Q: A loop tyrosine, ringed by binder side chains, marks this site on the YHS domain protein from Leptospira.

The target sequence is: MNKSYFFPILFLLFLDCSGRQLVDPIFKANGKTAIHGYDVVAYFTESKPKEGNPKFNYLWKGAEWRFSSEKNLETFKKSPDKFTPQYGGYCAYAMRDGEAYETDPKAWKIVSGKLYLNYNEKVHGFWEKDVPGNIVKADRQWKVLPIKEIKP

The starting minibinder, 93 residues long, is: GREERRKKRELKKLADRYTRAILYYDVHNGGEDTAANKNLTPEQRRARAERTRKDLRAAAEAYLKFVKDNKADDTDDVIELKKDAEEALKKLA

How do they meet?

A: That tyrosine is the target's Tyr101. The binder's first helix lies across it and the target's Tyr93, Tyr119 and Phe126, while its third helix pairs with target lysines. Every structure and binding effect described here is predicted by computer rather than measured. Each candidate is compared with the baseline, the best design so far.

Q: What does Lys38Arg do? The binder's loop lysine only grazes target Gly31.

A: It is computed to be neutral, so the baseline stays. Arginine brushes target Lys28, Asn30 and Gly31, and probably changes little because it keeps the charge and stays peripheral.

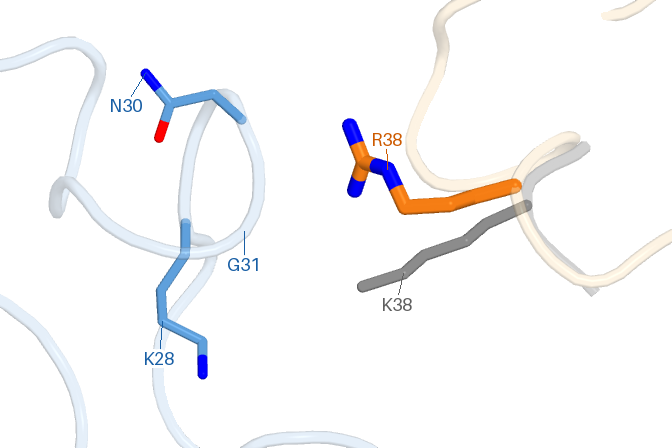
Lys38Arg beside target Lys28, Asn30 and Gly31, with the old side chain gray, the new one orange and target residues blue. Each close-up shows one of several predicted models, with close polar atoms joined by dashes; some don't hold up in repeat predictions, and the text doesn't count them.

Q: And Asp84Phe, replacing the third helix's salt bridge partner for target Lys122?

A: The computed effect is negligible, and it is not kept. Phenylalanine finds no lasting contact, but binder Asp26 takes over the pairing with Lys122, which may offset the loss.

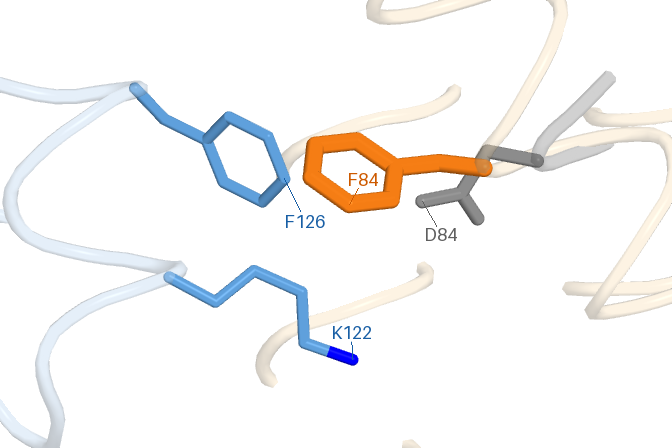
Asp84Phe with target Lys122 and Phe126.

Q: In the binder's first helix, Thr19 hydrogen bonds to target Tyr93 and rests against Phe126. What about Thr19Leu?

A: That substitution is computed to be unfavorable. Leucine meets target Phe126 and Lys129 but has no hydroxyl for Tyr93, and binder Asp77 and Asp84 lose their salt bridges. The extra nonpolar surface apparently fails to repay those polar losses.

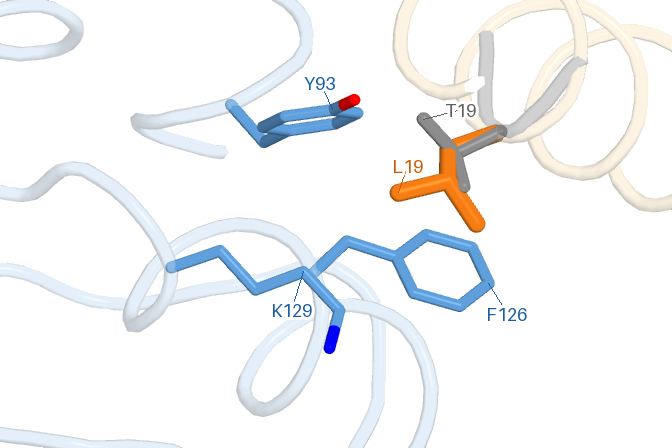
Thr19Leu with target Tyr93, Phe126 and Lys129, the old binder superimposed on the new pose.

Q: How does Asp16His fare with Ala35Lys? Binder Asp16 forms a salt bridge from the first helix to target Arg96, while loop residue Ala35 skims target Phe27 and Glu102.

A: The pair is computed to be unfavorable. His16 hydrogen bonds to target Tyr93 and Arg96 and leans on the latter, while Lys35 scarcely reaches target Tyr90. Losing the charge pair may matter, though the two effects cannot be separated.

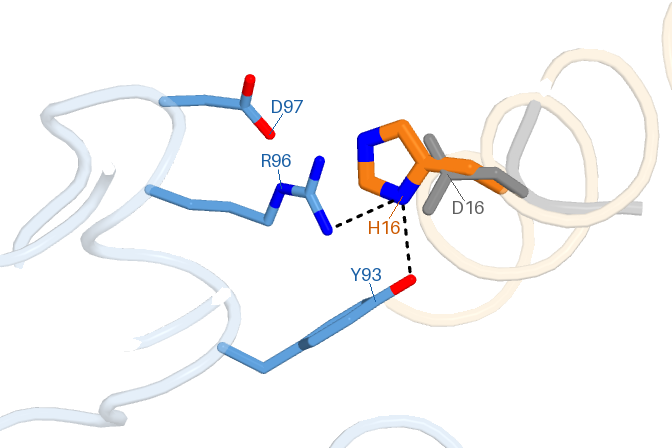
Asp16His with target Tyr93, Arg96 and Asp97.

Q: Binder Leu23, on the first helix, sits among target Tyr93, Ala94, Tyr101, Tyr119 and Val123. What happens with Leu23Tyr?

A: It is computed to be strongly unfavorable. Tyrosine keeps those neighbors and adds target Cys91, and binder Arg20 gains a backbone hydrogen bond with Tyr93. The contacts alone do not explain the drop, but a large ring with a polar tip may fit this pocket poorly.

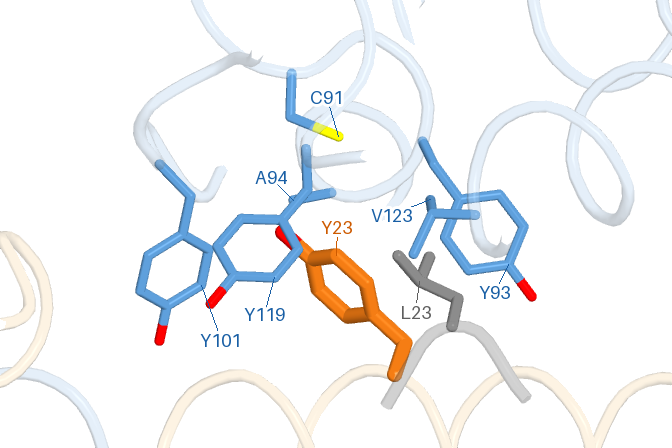
Leu23Tyr among target Cys91, Tyr93, Ala94, Tyr101, Tyr119 and Val123.

Q: Glu10Arg reverses a first-helix charge that has no stable target contact. Does it matter?

A: The candidate is computed to be about level with the baseline, which stays. Arginine also finds no partner, so this position probably lies outside the interface.

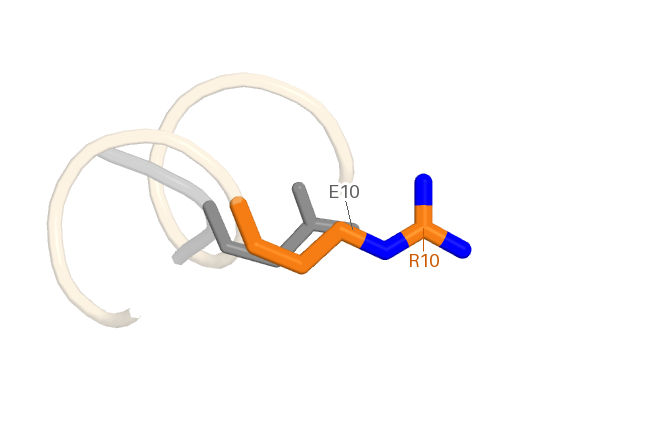
Glu10Arg, with no target residue near enough to draw.

Q: What about Leu23Asn in the tyrosine-lined pocket, together with Asn39Arg, where the binder's loop lightly touches target Gln21?

A: This is computed to be very unfavorable. The binder cannot be placed reliably, so no new contacts can be described. A polar amide in a nonpolar pocket is a plausible cause, but Arg39 may contribute.

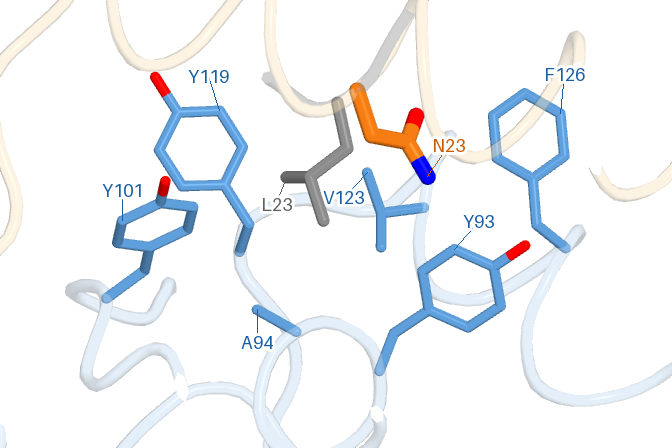
Leu23Asn superimposed on the earlier design's pose, with target Tyr93, Ala94, Tyr101, Tyr119, Val123 and Phe126.

Q: And Lys12Glu with Asp26Glu, both in the first helix? Lys12 has only faint contact with target Asp130, and Asp26 with target Tyr119 and Asn120.

A: Together they are computed to be neutral and are not kept. Glu12 has no steady partner, while the longer Glu26 hydrogen bonds to Asn120 and makes a backbone hydrogen bond with Tyr119. Those bonds may be worth little, or Glu12 may cancel their benefit.

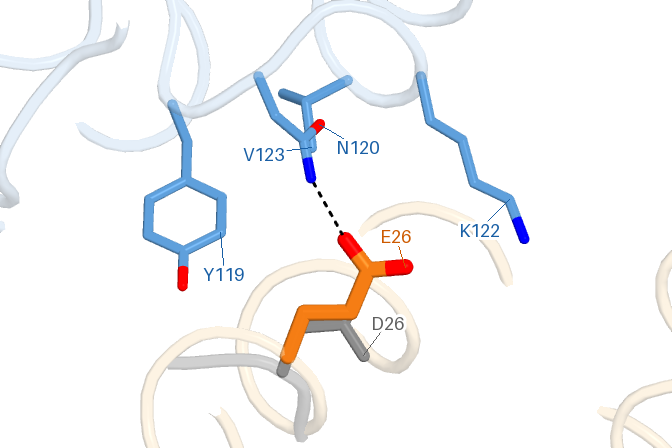
Asp26Glu with target Tyr119, Asn120, Lys122 and Val123.

Q: Leu23Ile puts an isomer where leucine meets the target's tyrosines, Ala94 and Val123. How does it compare?

A: The computed effect is large and unfavorable. Isoleucine retains target Tyr93, Tyr101 and Val123 but loses Ala94 and Tyr119, and nearby contacts shift. Branching closer to the backbone seems to give it a poor shape for the pocket.

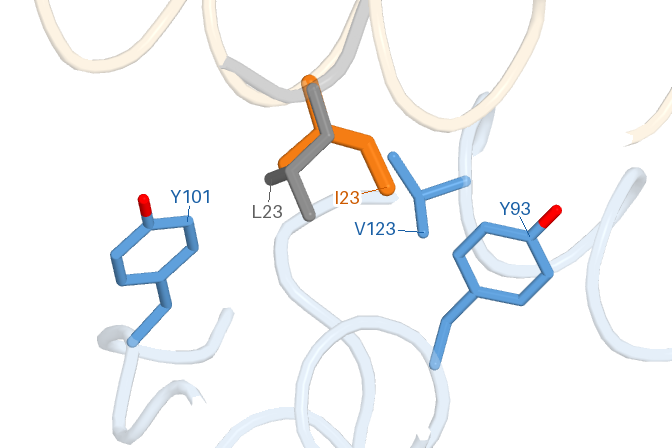
Leu23Ile with target Tyr93, Tyr101 and Val123, the old binder superimposed on the new pose.

Q: On the same helix, Tyr24 hydrogen bonds to target Asp97 and lies against Glu99 and Tyr101, while binder Val27 meets target Tyr101 and Tyr119. What do Tyr24Leu and Val27Ile do?

A: They are computed to be unfavorable. Ile27 keeps valine's partners, but Leu24 retains only Tyr101. Binder Arg20 gains a salt bridge to Glu99, yet it and Leu23 slip off target Tyr93. Losing the ring and hydroxyl of Tyr24 may be responsible, though neither substitution is isolated.

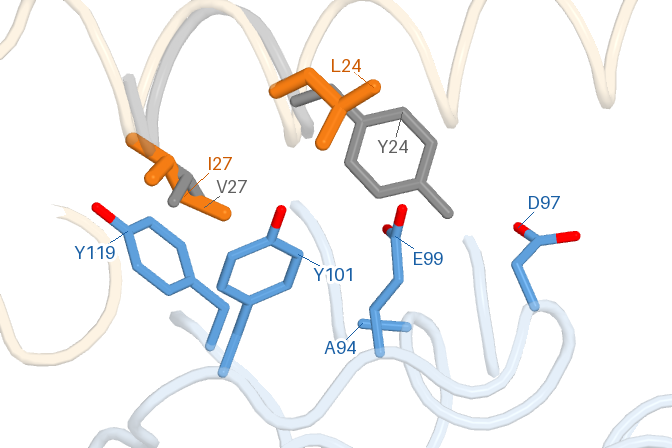
Tyr24Leu and Val27Ile with target Ala94, Asp97, Glu99, Tyr101 and Tyr119.

Q: Binder Arg20 lies against target Tyr93 and pairs with Asp97, but sits near the like charge of Arg96. What follows from Arg20Glu?

A: The reversal is computed to be unfavorable. Glutamate keeps the Tyr93 contact and pairs with Arg96, but now sits near the negative Asp97. One repulsion replaces another, so the contacts do not settle why, though arginine's reach may suit the geometry better.

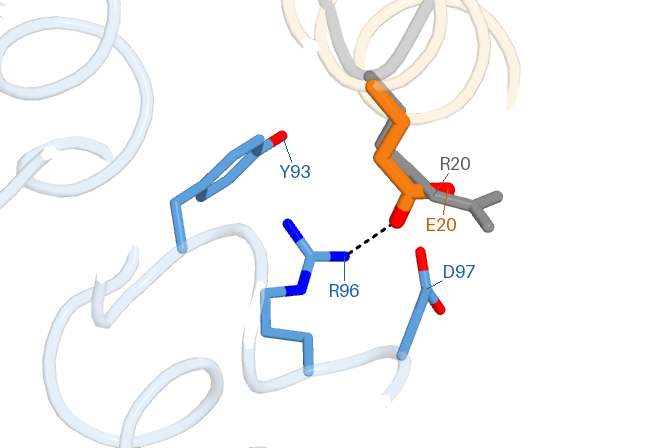
Arg20Glu with target Tyr93, Arg96 and Asp97.

Q: What if Asp16Trp replaces the partner of target Arg96 while Leu23Phe replaces the pocket leucine?

A: That candidate is computed to be markedly unfavorable. Trp16 rests on Arg96 without a salt bridge, and Phe23 keeps leucine's neighbors. Both the lost charge and a rigid ring crowding the pocket could contribute.

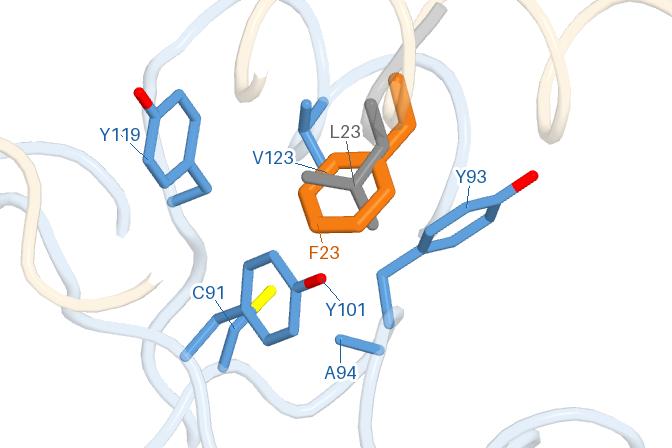
Leu23Phe among target Cys91, Tyr93, Ala94, Tyr101, Tyr119 and Val123.

Q: Val27Leu and Ala36Val enlarge a helix residue and a loop residue that both touch target Tyr101, with Val27 also meeting Tyr119. What is the result?

A: The combination is computed to be strongly unfavorable. Both keep their partners, so the contacts offer no explanation. There may be little spare room around Tyr101.

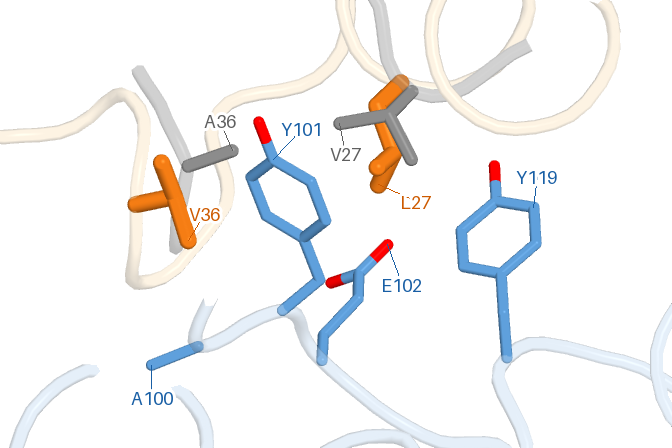
Val27Leu and Ala36Val with target Ala100, Tyr101, Glu102 and Tyr119.

Q: How about Tyr18Met with Asp26Glu? In the first helix, Tyr18 makes no lasting target contact, and Asp26 just brushes target Tyr119 and Asn120.

A: This pair is computed to be favorable, and both enter the baseline. Glu26 again makes its hydrogen bonds with Tyr119 and Asn120. In the binder's loop, Lys38 gains a salt bridge to target Asp24, and Asn39 settles against target Gln21. Since Asp26Glu is neutral alongside Lys12Glu, its bonds cannot simply take the credit. Met18 has no steady target contact, but might act indirectly through the binder's fold.

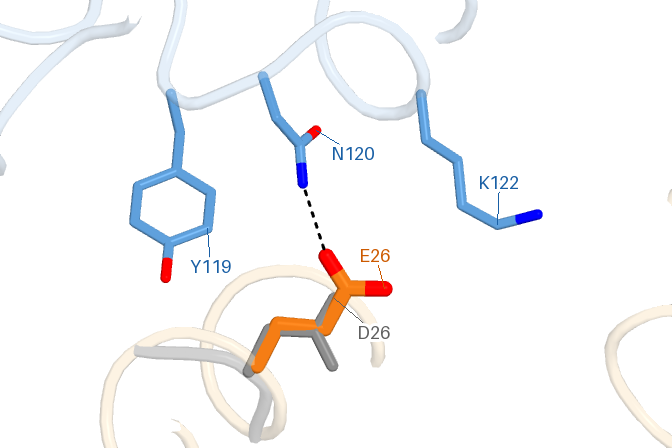
Asp26Glu with target Tyr119, Asn120 and Lys122.

Q: In this baseline, binder Ala35 rests against target Glu102. What does Ala35Leu do?

A: It is computed to be favorable and is carried forward. Leucine reaches from the loop to target Phe27, Tyr90, Tyr101 and Glu102, with a backbone hydrogen bond to Glu102. Binder Leu23 and His28 lose their contacts with Tyr101, and binder Thr34 leaves Glu102, but covering the aromatic patch probably outweighs that.

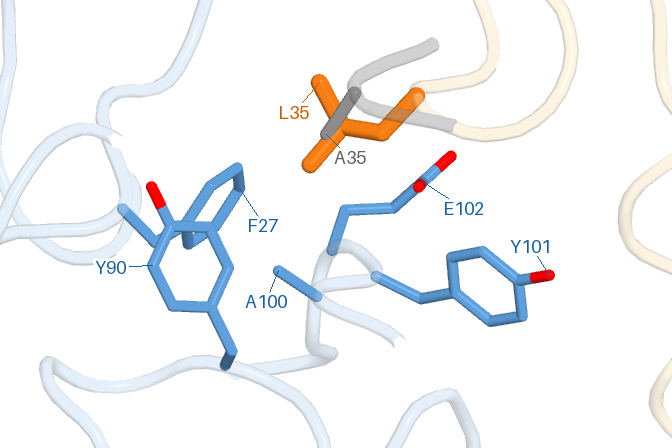
Ala35Leu with target Phe27, Tyr90, Ala100, Tyr101 and Glu102.

Q: And Thr19Ile with Asn39Ala? Thr19 still hydrogen bonds to target Tyr93 and touches Phe126, and Asn39 now hydrogen bonds to target Gln21.

A: Against the updated baseline, they are computed to be unfavorable. Ile19 lies against both rings without the hydrogen bond, and Ala39 hardly reaches Gln21. Either lost bond could matter, and the result agrees with that of Thr19Leu.

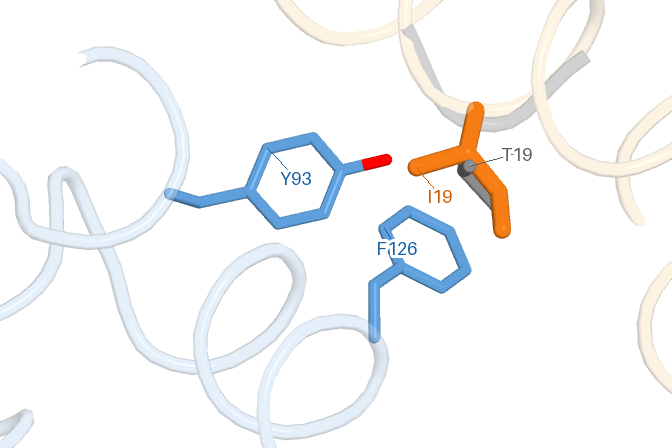
Thr19Ile with target Tyr93 and Phe126.

Q: What about Val27Leu with Asn39Ser, changing the valine beside target Tyr101 and Tyr119 and the asparagine bonded to Gln21?

A: The computed outcome is unfavorable. Leu27 touches the same tyrosines, while the shorter Ser39 loses hold of the target. Crowding at binder position 27, the missing bond at 39, or both could account for it.

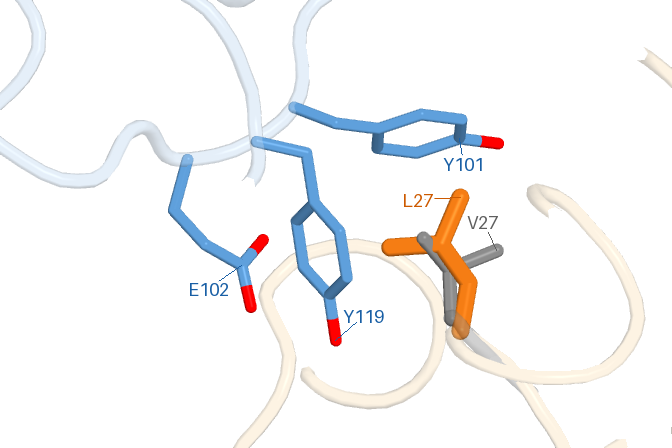
Val27Leu with target Tyr101, Glu102 and Tyr119.

Q: Asp16Glu lengthens the partner of target Arg96, and Leu35His replaces the leucine on target Phe27, Tyr90, Tyr101 and Glu102. How do they fare together?

A: They are computed to make little difference, and the baseline stands. Glu16 keeps the Arg96 bridge and adds one to target Lys137, though near the negative Asp130. His35 keeps Phe27, Glu102 and the backbone hydrogen bond, and binder His28 regains its bond to Tyr101. These gains may balance the reduced aromatic coverage.

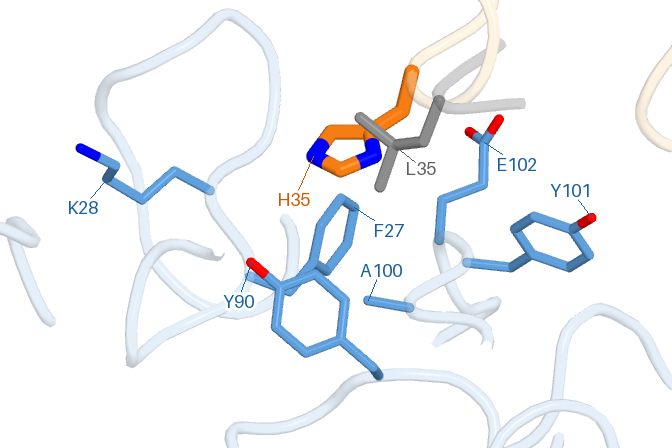
Leu35His with target Phe27, Lys28, Tyr90, Ala100, Tyr101 and Glu102.

Q: Which design is best overall?

A: The one carrying Tyr18Met, Asp26Glu and Ala35Leu. It is computed to be far more favorable than the start, and its interface is predicted with confidence.

Its sequence is: GREERRKKRELKKLADRMTRAILYYEVHNGGEDTLANKNLTPEQRRARAERTRKDLRAAAEAYLKFVKDNKADDTDDVIELKKDAEEALKKLA

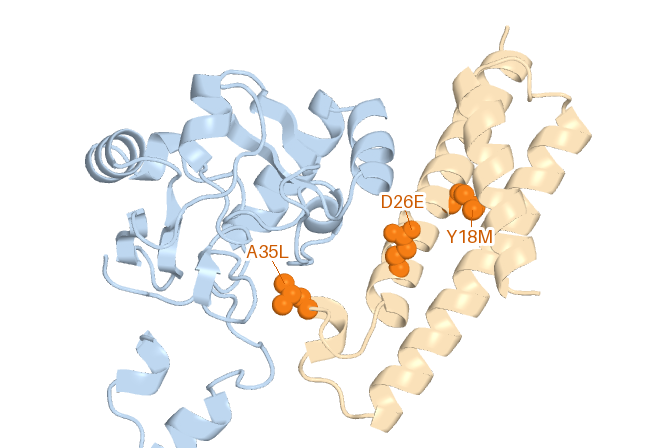
The whole final complex, with the target pale blue, the binder pale orange and side chains that differ from the start as orange spheres.

Q: What does this target want from a binder?

A: The predictions favor closely fitted nonpolar side chains surrounded by polar contacts. The clearest preference is leucine at binder position 23, against target Tyr93, Ala94, Tyr119 and Val123, where isoleucine or tyrosine alone carries a large predicted cost. Leucine is also favored over alanine at binder position 35, where it covers target Phe27, Tyr90 and Tyr101.

Around these, the predictions favor an acid at binder position 16 for target Arg96, arginine at 20 for target Asp97, and threonine at 19 for target Tyr93. Evidence from paired substitutions, which is less certain, supports binder Tyr24 and Asn39 for their hydrogen bonds, compact Val27 and Ala36 beside target Tyr101, and Glu26 together with Met18. Binder positions 10, 38 and 84 tolerate the substitutions tried.

The predictions argue against reshaping position 23, enlarging 27 and 36 together, reversing the charge at 20, or trading the hydroxyl at 19 for hydrocarbon. Added bulk is favored where there appears to be room for it, as at position 35.